# Side-chain changes in a minibinder against EACC1

A tyrosine on a β-strand lies at the heart of the binding site on the target, the effector-associated constant component EACC1 from Pseudonocardiaceae. Its ring offers a broad packing surface, with basic side chains on one side and a loop isoleucine on the other.

Target sequence: MDIAVSVNDPALQESLLDWLRGDPELRPAVRKRYAAPKPGELGTIADAIMISVGSGGALTVLASAVKAWVQRPRGKHVVVRVSRGDRVAEIDAERVGSEDIEAILDRVFREDESA

Starting minibinder, 67 residues: MSRRERIFATAREYRDLAEYLAEEEGDPEAALAALNAGYDFAQAEGATLDEWRYIDRLFDEVFRELQ

This is the structural model for those sequences.
């Protein structure tokens, strides 16, 4: 199962990619991926971070790493976009202190599981 | 040839394929697919952080030309 992650600034996105690859639990699951522009957006080729999640433990490790990265001081507005298929969520650094990043990521991962 | 050298050599082959597809075929979507296949190969070979940084710089050169 693959998640696409992007950041609102290309230099910050490279920083996040490097950060995630620095974690040995995440590194084998993390790669860069290029994609055509999304429908309804102006047409430039985009790059994204692709993360393969094989277990529930991987989600927790990812959430912790993203949280730590997002909380670093930068002096600019950071928005991390996470998607899986048509499911999209955003992590806004200005709001991360009031939201649980694992819960945000779980909204993207969650399949409708019947009880 | 070492695992590291094999990773770099294969990445260059994918970069060259992507350049060919973009320039000679005028097909930027196919060029991006070639770069993504290069990433898949490097992942299967267990690329290290340093090796990933090299590959990113190499492929971003093609990506930047396509923008």
């Amino acid at each position: 199962m693959d998640i696409a992650v992007s950041v609102n600034d290309p230099a910050l996105q490279e920083s996040l990619l490097d950060w995630l690859r620095g974690d040995p639990e995440l590194r084998p699951a993390v790669r860069k991926r290029y994609a055509a522009p999304k429908p309804g957006e102006l047409g430039t080729i985009a790059d994204a971070i692709m993360i393969s999640v094989g277990s529930g433990g991987a989600l927790t490790v990812l959430a912790s790493a993203v949280k730590a990265w997002v909380q670093r001081p930068r002096g600019k507005h950071v928005v991390v976009r996470v998607s899986r298929g048509d499911r999209v969520a955003e992590i806004d650094a200005e709001r991360v202190g009031s939201e649980d990043i694992e819960a945000i990521l779980d909204r993207v991962f969650r399949e409708d599981e019947s009880a | 040839m070492s695992r590291r050298e094999r990773i770099f050599a294969t990445a260059r082959e994918y970069r060259d394929l992507a350049e060919y597809l973009a320039e000679e075929e005028g097909d930027p979507e196919a060029a991006l697919a070639a770069l993504n296949a290069g990433y898949d190969f490097a992942q299967a070979e267990g690329a290290t952080l340093d090796e990933w940084r090299y590959i990113d710089r190499l492929f971003d050169e093609v990506f930047r030309e396509l923008q």

All structures and binding outcomes described here come from computation, not measurement.

The binder meets the target with helices 2 and 3. Its Leu32, Leu35, Tyr39, Phe59 and Phe63 surround that tyrosine, Tyr34, while its Asp40, Asp56 and Asp60 form salt bridges with target Arg31, Arg21 and Lys32, respectively. Every change is made in the binder, and each mutant is built on and compared with the template, the best design so far.

## 1. L49Y

L49Y, in helix 3, leaves predicted affinity about the same. Tyrosine rests against target Arg21 as leucine does, so the larger ring appears to add little. Binder Gln43 gains a hydrogen bond to the backbone of target Ala29, while binder Arg53 loses its salt bridge to Asp18. The template is unchanged.

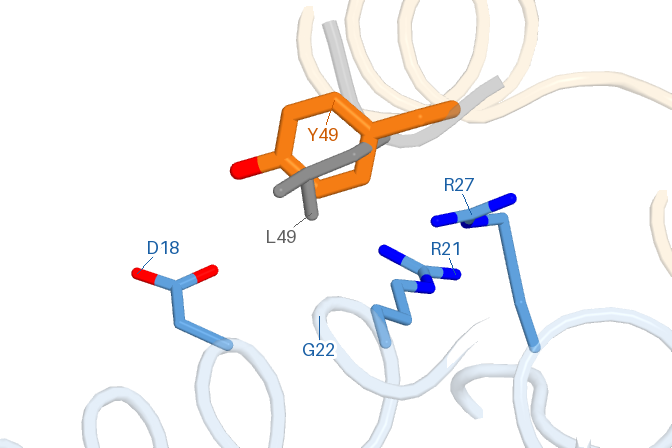
L49Y near target Asp18, Arg21 and Arg27, with the old side chain in gray, the new one in orange and target residues in blue. These views use one predicted model apiece and draw its polar contacts as dashes; the text counts only contacts that most of the models share.

## 2. L32N and D56N

With L32N and D56N, the mutant is predicted to bind more weakly and cannot be placed reliably. In the template, Leu32 of helix 2 touches target Tyr34, Ala35 and Ile45, and Asp56 of helix 3 pairs with Arg21. Either a polar amide in the nonpolar patch or the missing charge could be responsible.

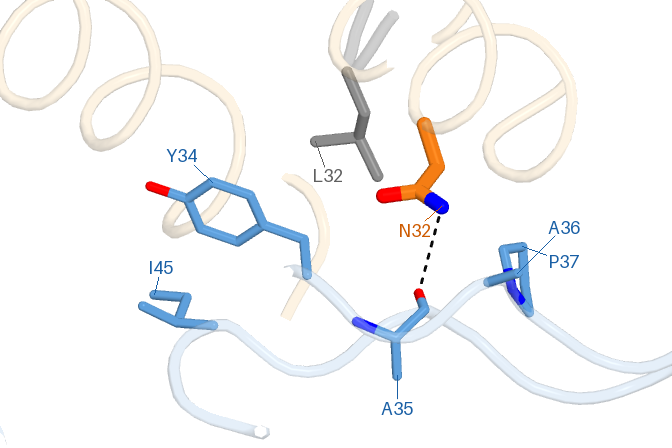
L32N beside target Tyr34, Ala35 and Ile45.

## 3. Y39L

Predicted affinity is higher with Y39L, and this mutant becomes the template. The helix 2 leucine keeps tyrosine's contacts with target Lys32 and Tyr34 but gives up the hydrogen bond to Tyr34. That bond seems dispensable, although the contacts do not explain the gain.

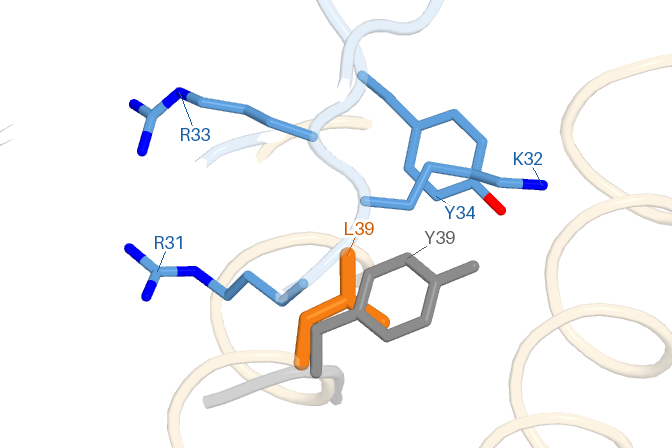
Y39L along the target strand from Arg31 to Tyr34.

## 4. L39Y and D60Y

Computed binding goes down sharply with L39Y and D60Y, and no dependable arrangement emerges. Besides undoing the previous change, the mutant removes the helix 3 carboxylate that pairs with target Lys32 and hydrogen-bonds to Tyr34. Lost charge and crowding by two rings are both plausible causes.

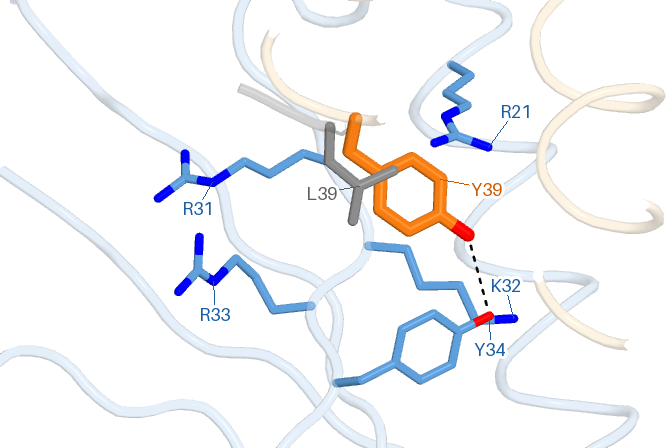
L39Y with target Arg31, Lys32 and Tyr34.

## 5. N36R, L39I and D60N

The mutant carrying N36R, L39I and D60N scores far below the template, with its position on the target uncertain. Binder Asn36, in helix 2, normally lies against target Arg33 and hydrogen-bonds to the Tyr34 backbone. Adding arginine while neutralizing binder Asp60 probably suits this basic strand poorly, and the β-branched Ile39 may contribute.

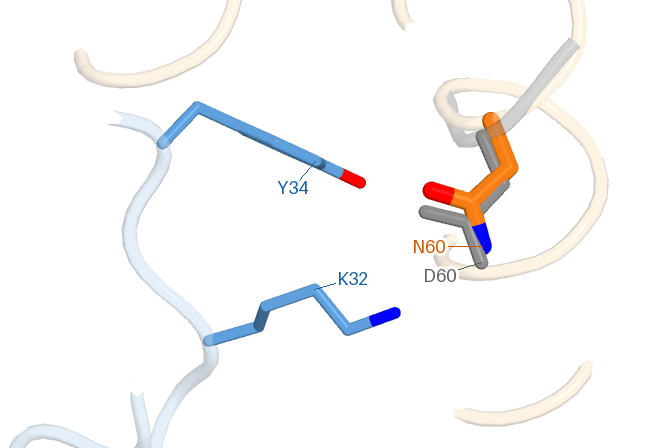
D60N near target Lys32 and Tyr34, with the mutant overlaid on the template's pose.

## 6. M1P, L39Y and A47L

Together, M1P, L39Y and A47L make little difference to computed binding and are not kept. In the binder's loops, residue 1 has no lasting target contact and residue 47 only grazes Arg27. Tyr39 regains its hydrogen bond to target Tyr34 and reaches Arg31, while binder Gln43 and Gln67 each lose an interaction. Tyrosine is thus tolerated in this setting, which casts suspicion on D60Y in mutant 4.

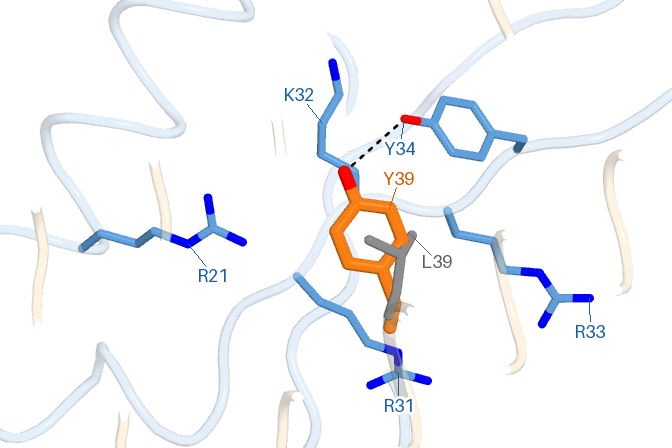
L39Y facing target Arg31, Lys32 and Tyr34.

## 7. Q43M

Q43M, in helix 2, scores level with the template, which is retained. Glutamine touches target Pro28 and Arg31 and hydrogen-bonds to the Pro28 backbone, whereas methionine lies against Ala29 and Arg31. Binder Gln67 also loses its bond to the Ile45 backbone. Nonpolar packing may roughly repay the lost polar interactions.

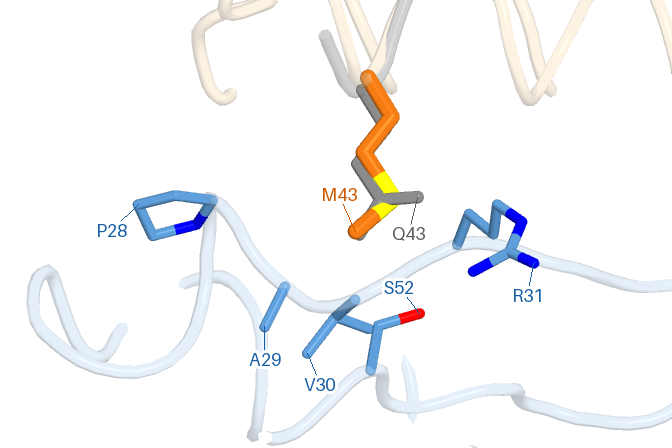
Q43M beside target Pro28, Ala29 and Arg31.

## 8. N36K and D56E

The modelled interaction gets much weaker with N36K and D56E, leaving no trustworthy pose. Lysine replaces the amide that bonds to the target Tyr34 backbone and brings positive charge toward Arg33. Glutamate keeps the charge that pairs with target Arg21 but lengthens its reach. Repulsion is a likely factor, though the two effects cannot be separated.

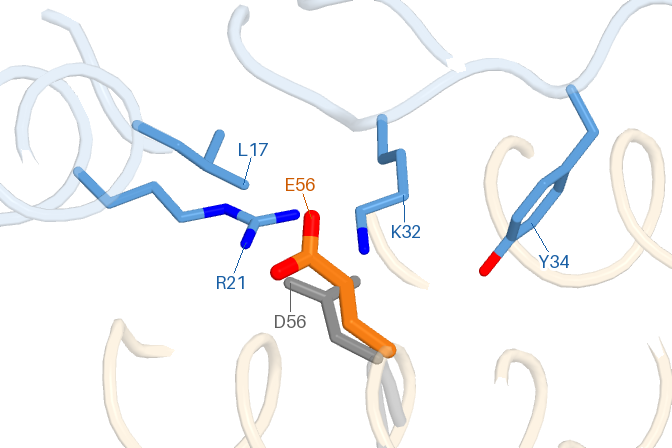
D56E near target Leu17, Arg21 and Lys32, with the mutant superimposed on the template's pose.

## 9. L32I, Q43M and F63V

With L32I, Q43M and F63V, the mutant is predicted to bind more tightly and becomes the template. Ile32 in helix 2 and Val63 in helix 3 keep their hold on target Tyr34 and Ile45 while releasing Ala35 and Ala46, respectively. Met43 trades a hydrogen bond for packing along target Pro28 to Arg31, and binder Leu39 now reaches Arg31. Since Q43M alone is neutral, the gain probably involves the other changes or the combination.

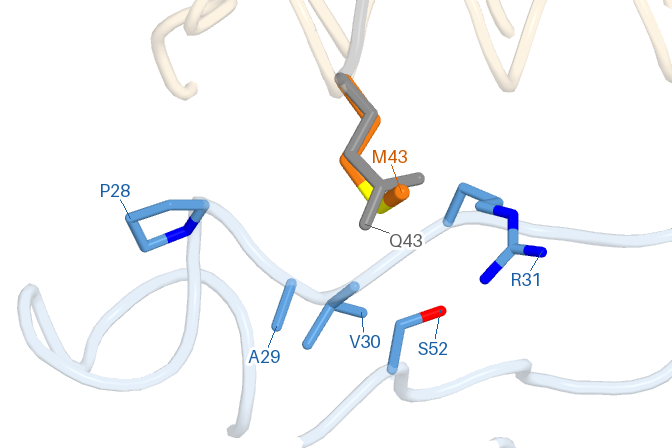
Q43M alongside target Pro28, Ala29, Val30 and Arg31.

## 10. E29Q and L35V

Computed binding goes up markedly with E29Q and L35V, and both helix 2 changes enter the template. Where Glu29 only brushes target Ala36, Gln29 hydrogen-bonds to the Pro37 backbone and rests on Pro39. Val35 keeps leucine's contact with target Tyr34, although binder Phe59 slips off that ring and Met43 leaves Val30. The wider interface or a better fit of the smaller valine could account for the gain.

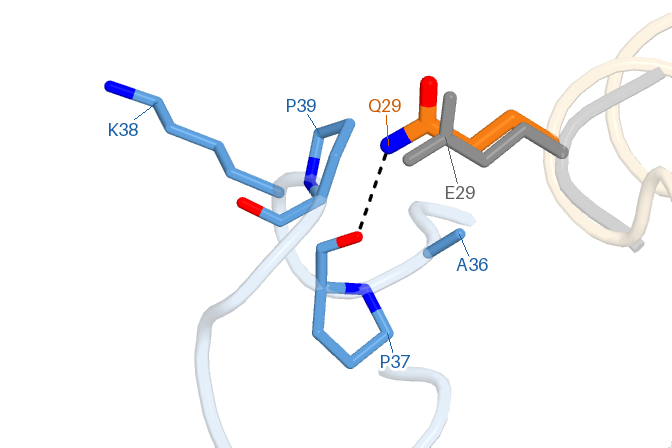
E29Q beside the target loop from Ala36 to Pro39.

## 11. L66M

Predicted affinity hardly moves with L66M, so the template stands. Near the end of helix 3, leucine and methionine both lie against target Ile45, suggesting that either nonpolar chain serves.

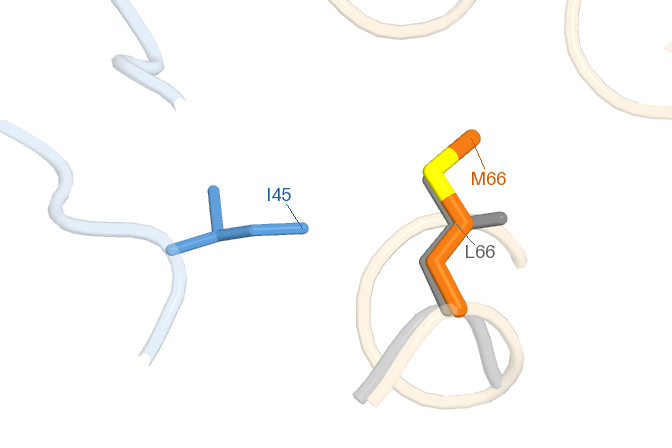
L66M next to target Ile45.

## 12. A47Q and Q67V

Predicted affinity is much lower with A47Q and Q67V. Residue 47 still only skims target Arg27. At the binder's C-terminus, valine touches target Ile45 but lacks glutamine's hydrogen bond to its backbone. Binder Gln29 also leaves the target loop, and Leu39 leaves Arg31. The terminal bond disappears without penalty in mutants 6 and 7, so its loss may not be the whole explanation.

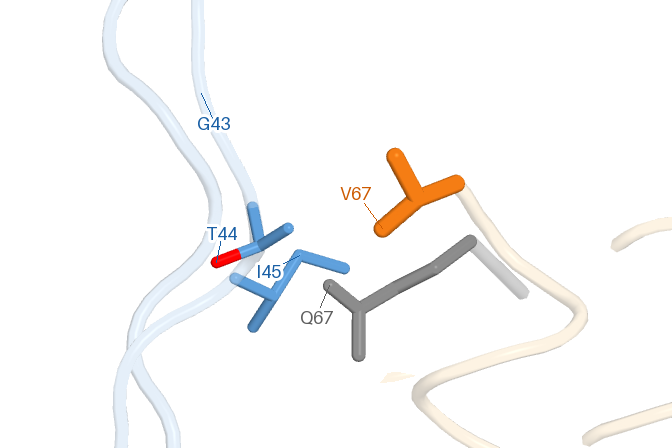
Q67V with target Gly43, Thr44 and Ile45.

## 13. D40G, F59Y and V63M

D40G, F59Y and V63M give a mutant that scores far below the template and has no well-defined binding mode. Glycine removes salt bridges to target Arg31 and Arg33 and may destabilize helix 2. The two helix 3 changes add bulk near target Tyr34 and could crowd it.

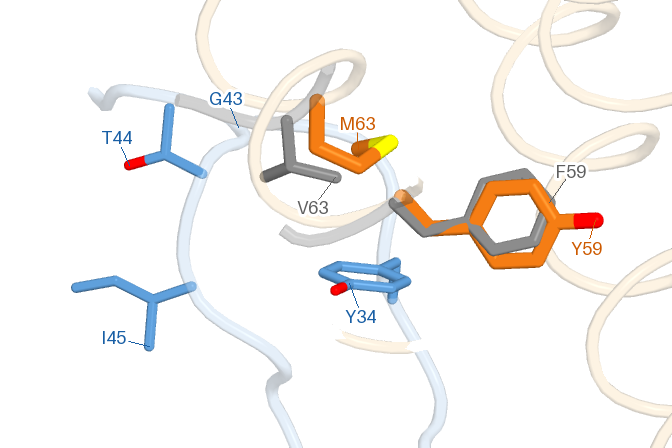
V63M and F59Y near target Tyr34 and Ile45.

## 14. L49S and V63M

The modelled interaction becomes far weaker with L49S and V63M. Serine scarcely reaches target Arg21 and Arg27, whose long side chains give leucine a surface to lie on. Met63 keeps valine's contacts with target Tyr34 and Ile45, but binder Gln29 loses Pro37 and Pro39. Lost packing at position 49 is a plausible cause, though V63M, shared with mutant 13, may also cost.

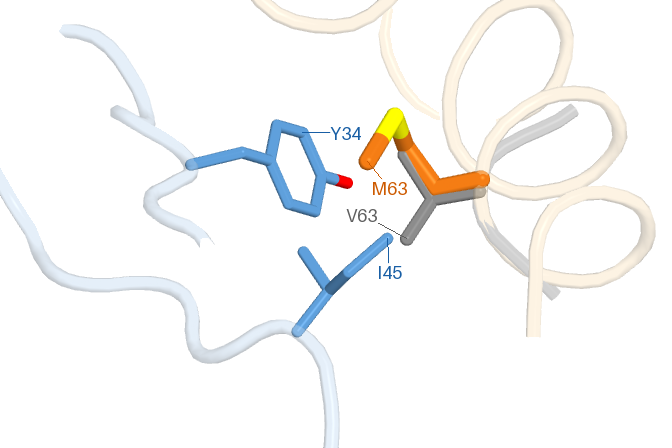
V63M against target Tyr34 and Ile45.

## 15. N36E, A47G and V63I

Computed binding falls steeply with N36E, A47G and V63I. Yet Glu36 retains the bond to the target Tyr34 backbone and adds a salt bridge to Arg31, Ile63 still touches Tyr34 and Ile45, and Gly47 gives up only a marginal contact. The contacts do not account for this result.

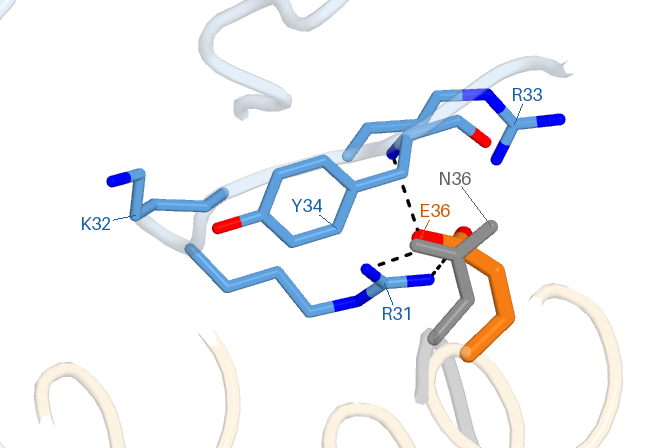
N36E with target Arg31, Arg33 and Tyr34.

## 16. D56M, D60G and Q67G

The mutant with D56M, D60G and Q67G is predicted to bind much more weakly, and its placement is unresolved. It lacks the side chains that form salt bridges to target Arg21 and Lys32 and a hydrogen bond to the Ile45 backbone. Helix 3 probably depends on these polar anchors, although their individual shares are unknown.

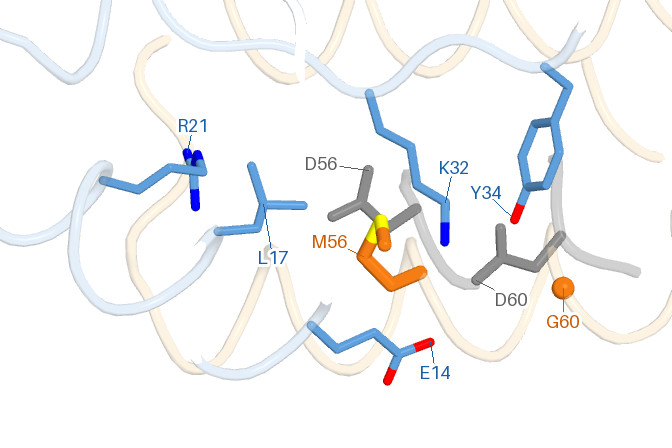
D56M and D60G opposite target Arg21, Lys32 and Tyr34.

## 17. F8Y, Q29E and L66M

F8Y, Q29E and L66M leave the modelled interaction about as strong and are not carried forward. Residue 8, in helix 1, makes no persistent target contact, and Met66 again touches Ile45. Glu29 gives up target Pro37 and Pro39, while binder Ile32 gains Ala35. The loop contacts therefore look dispensable, hinting that L35V matters in mutant 10, though no mutant isolates it.

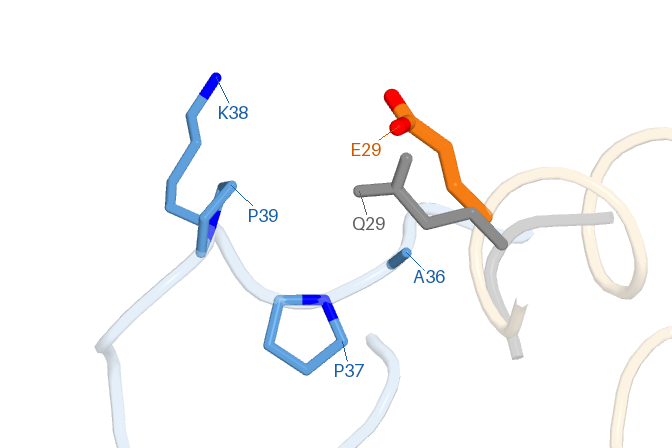
Q29E near target Ala36, Pro37 and Pro39.

## 18. L39W, D60I and V63I

With L39W, D60I and V63I, predicted affinity is far lower and no convincing complex forms. Tryptophan may be too large for leucine's place against target Arg31, Lys32 and Tyr34, and Ile60 cannot form the salt bridge to Lys32. Ile63 also adds bulk beside target Tyr34 and Ile45.

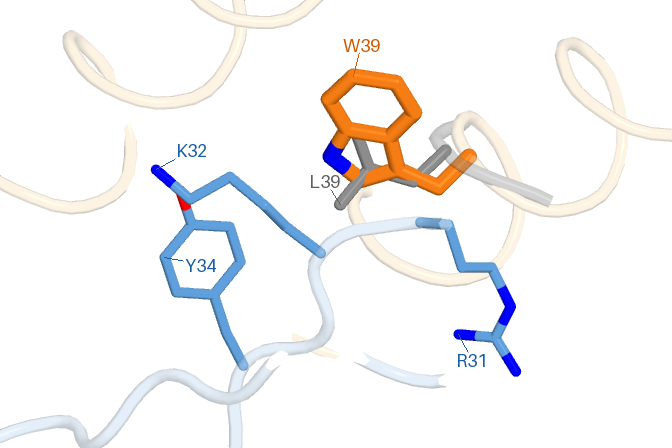
L39W among target Arg31, Lys32 and Tyr34.

## 19. N36T and L49Q

N36T and L49Q send computed binding down sharply. Threonine loses asparagine's contact with target Arg33 and its bond to the Tyr34 backbone, and binder Gln29 leaves the target loop. Gln49 gains hydrogen bonds to target Asp18 and keeps Arg21 but loses Arg27. The new bonds apparently fail to offset these losses.

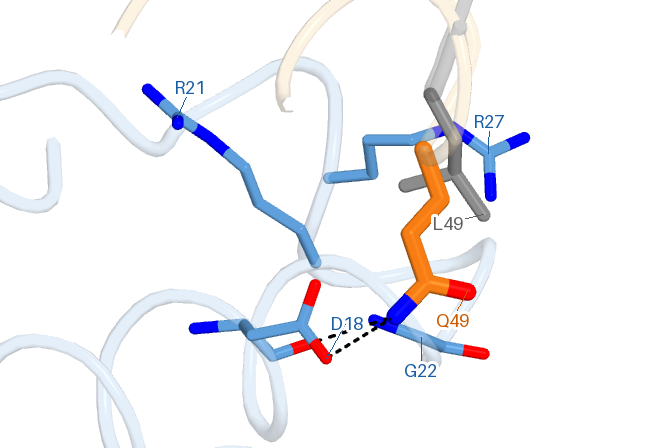
L49Q beside target Asp18, Arg21 and Arg27.

## The resulting design and what the target favors

Mutant 10 is the best design overall, with predicted affinity far higher than that of the starting minibinder. It carries E29Q, L32I, L35V, Y39L, Q43M and F63V, and its interface is modelled with confidence.

Final sequence: MSRRERIFATAREYRDLAEYLAEEEGDPQAAIAAVNAGLDFAMAEGATLDEWRYIDRLFDEVVRELQ

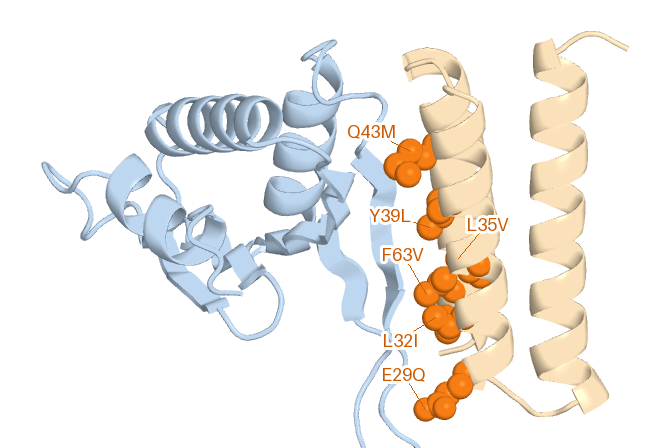
The final complex, with the target in pale blue, the binder in pale orange and side chains that differ from the start as orange spheres.

The predictions favor compact aliphatic side chains around target Tyr34 and Ile45, supplied by binder Ile32, Val35, Leu39 and Val63, with leucine or methionine at 66. Every mutant that enlarges Val63 scores far below the template, although always alongside other changes. Binder Met43, Leu49 and Trp52 extend the packing over target Pro28, Ala29 and the arginines at 21, 27 and 31.

Around this nonpolar core, the predictions favor acids opposite the target's bases: binder Asp40 for Arg31 and Arg33, Asp56 for Arg21, and Asp60 for Lys32. They also favor asparagine at 36, bonded to the target Tyr34 backbone. Binder Gln29 and Gln67 bond to the target backbone at the edge of the site, though glutamate appears tolerated at 29.

The changes to avoid, judging from mutants that combine several, are replacing any of those three aspartates, putting a charged residue or threonine at 36, and making position 32 or 49 a polar amide or serine. An extra hydrogen bond or salt bridge does not by itself ensure higher predicted affinity.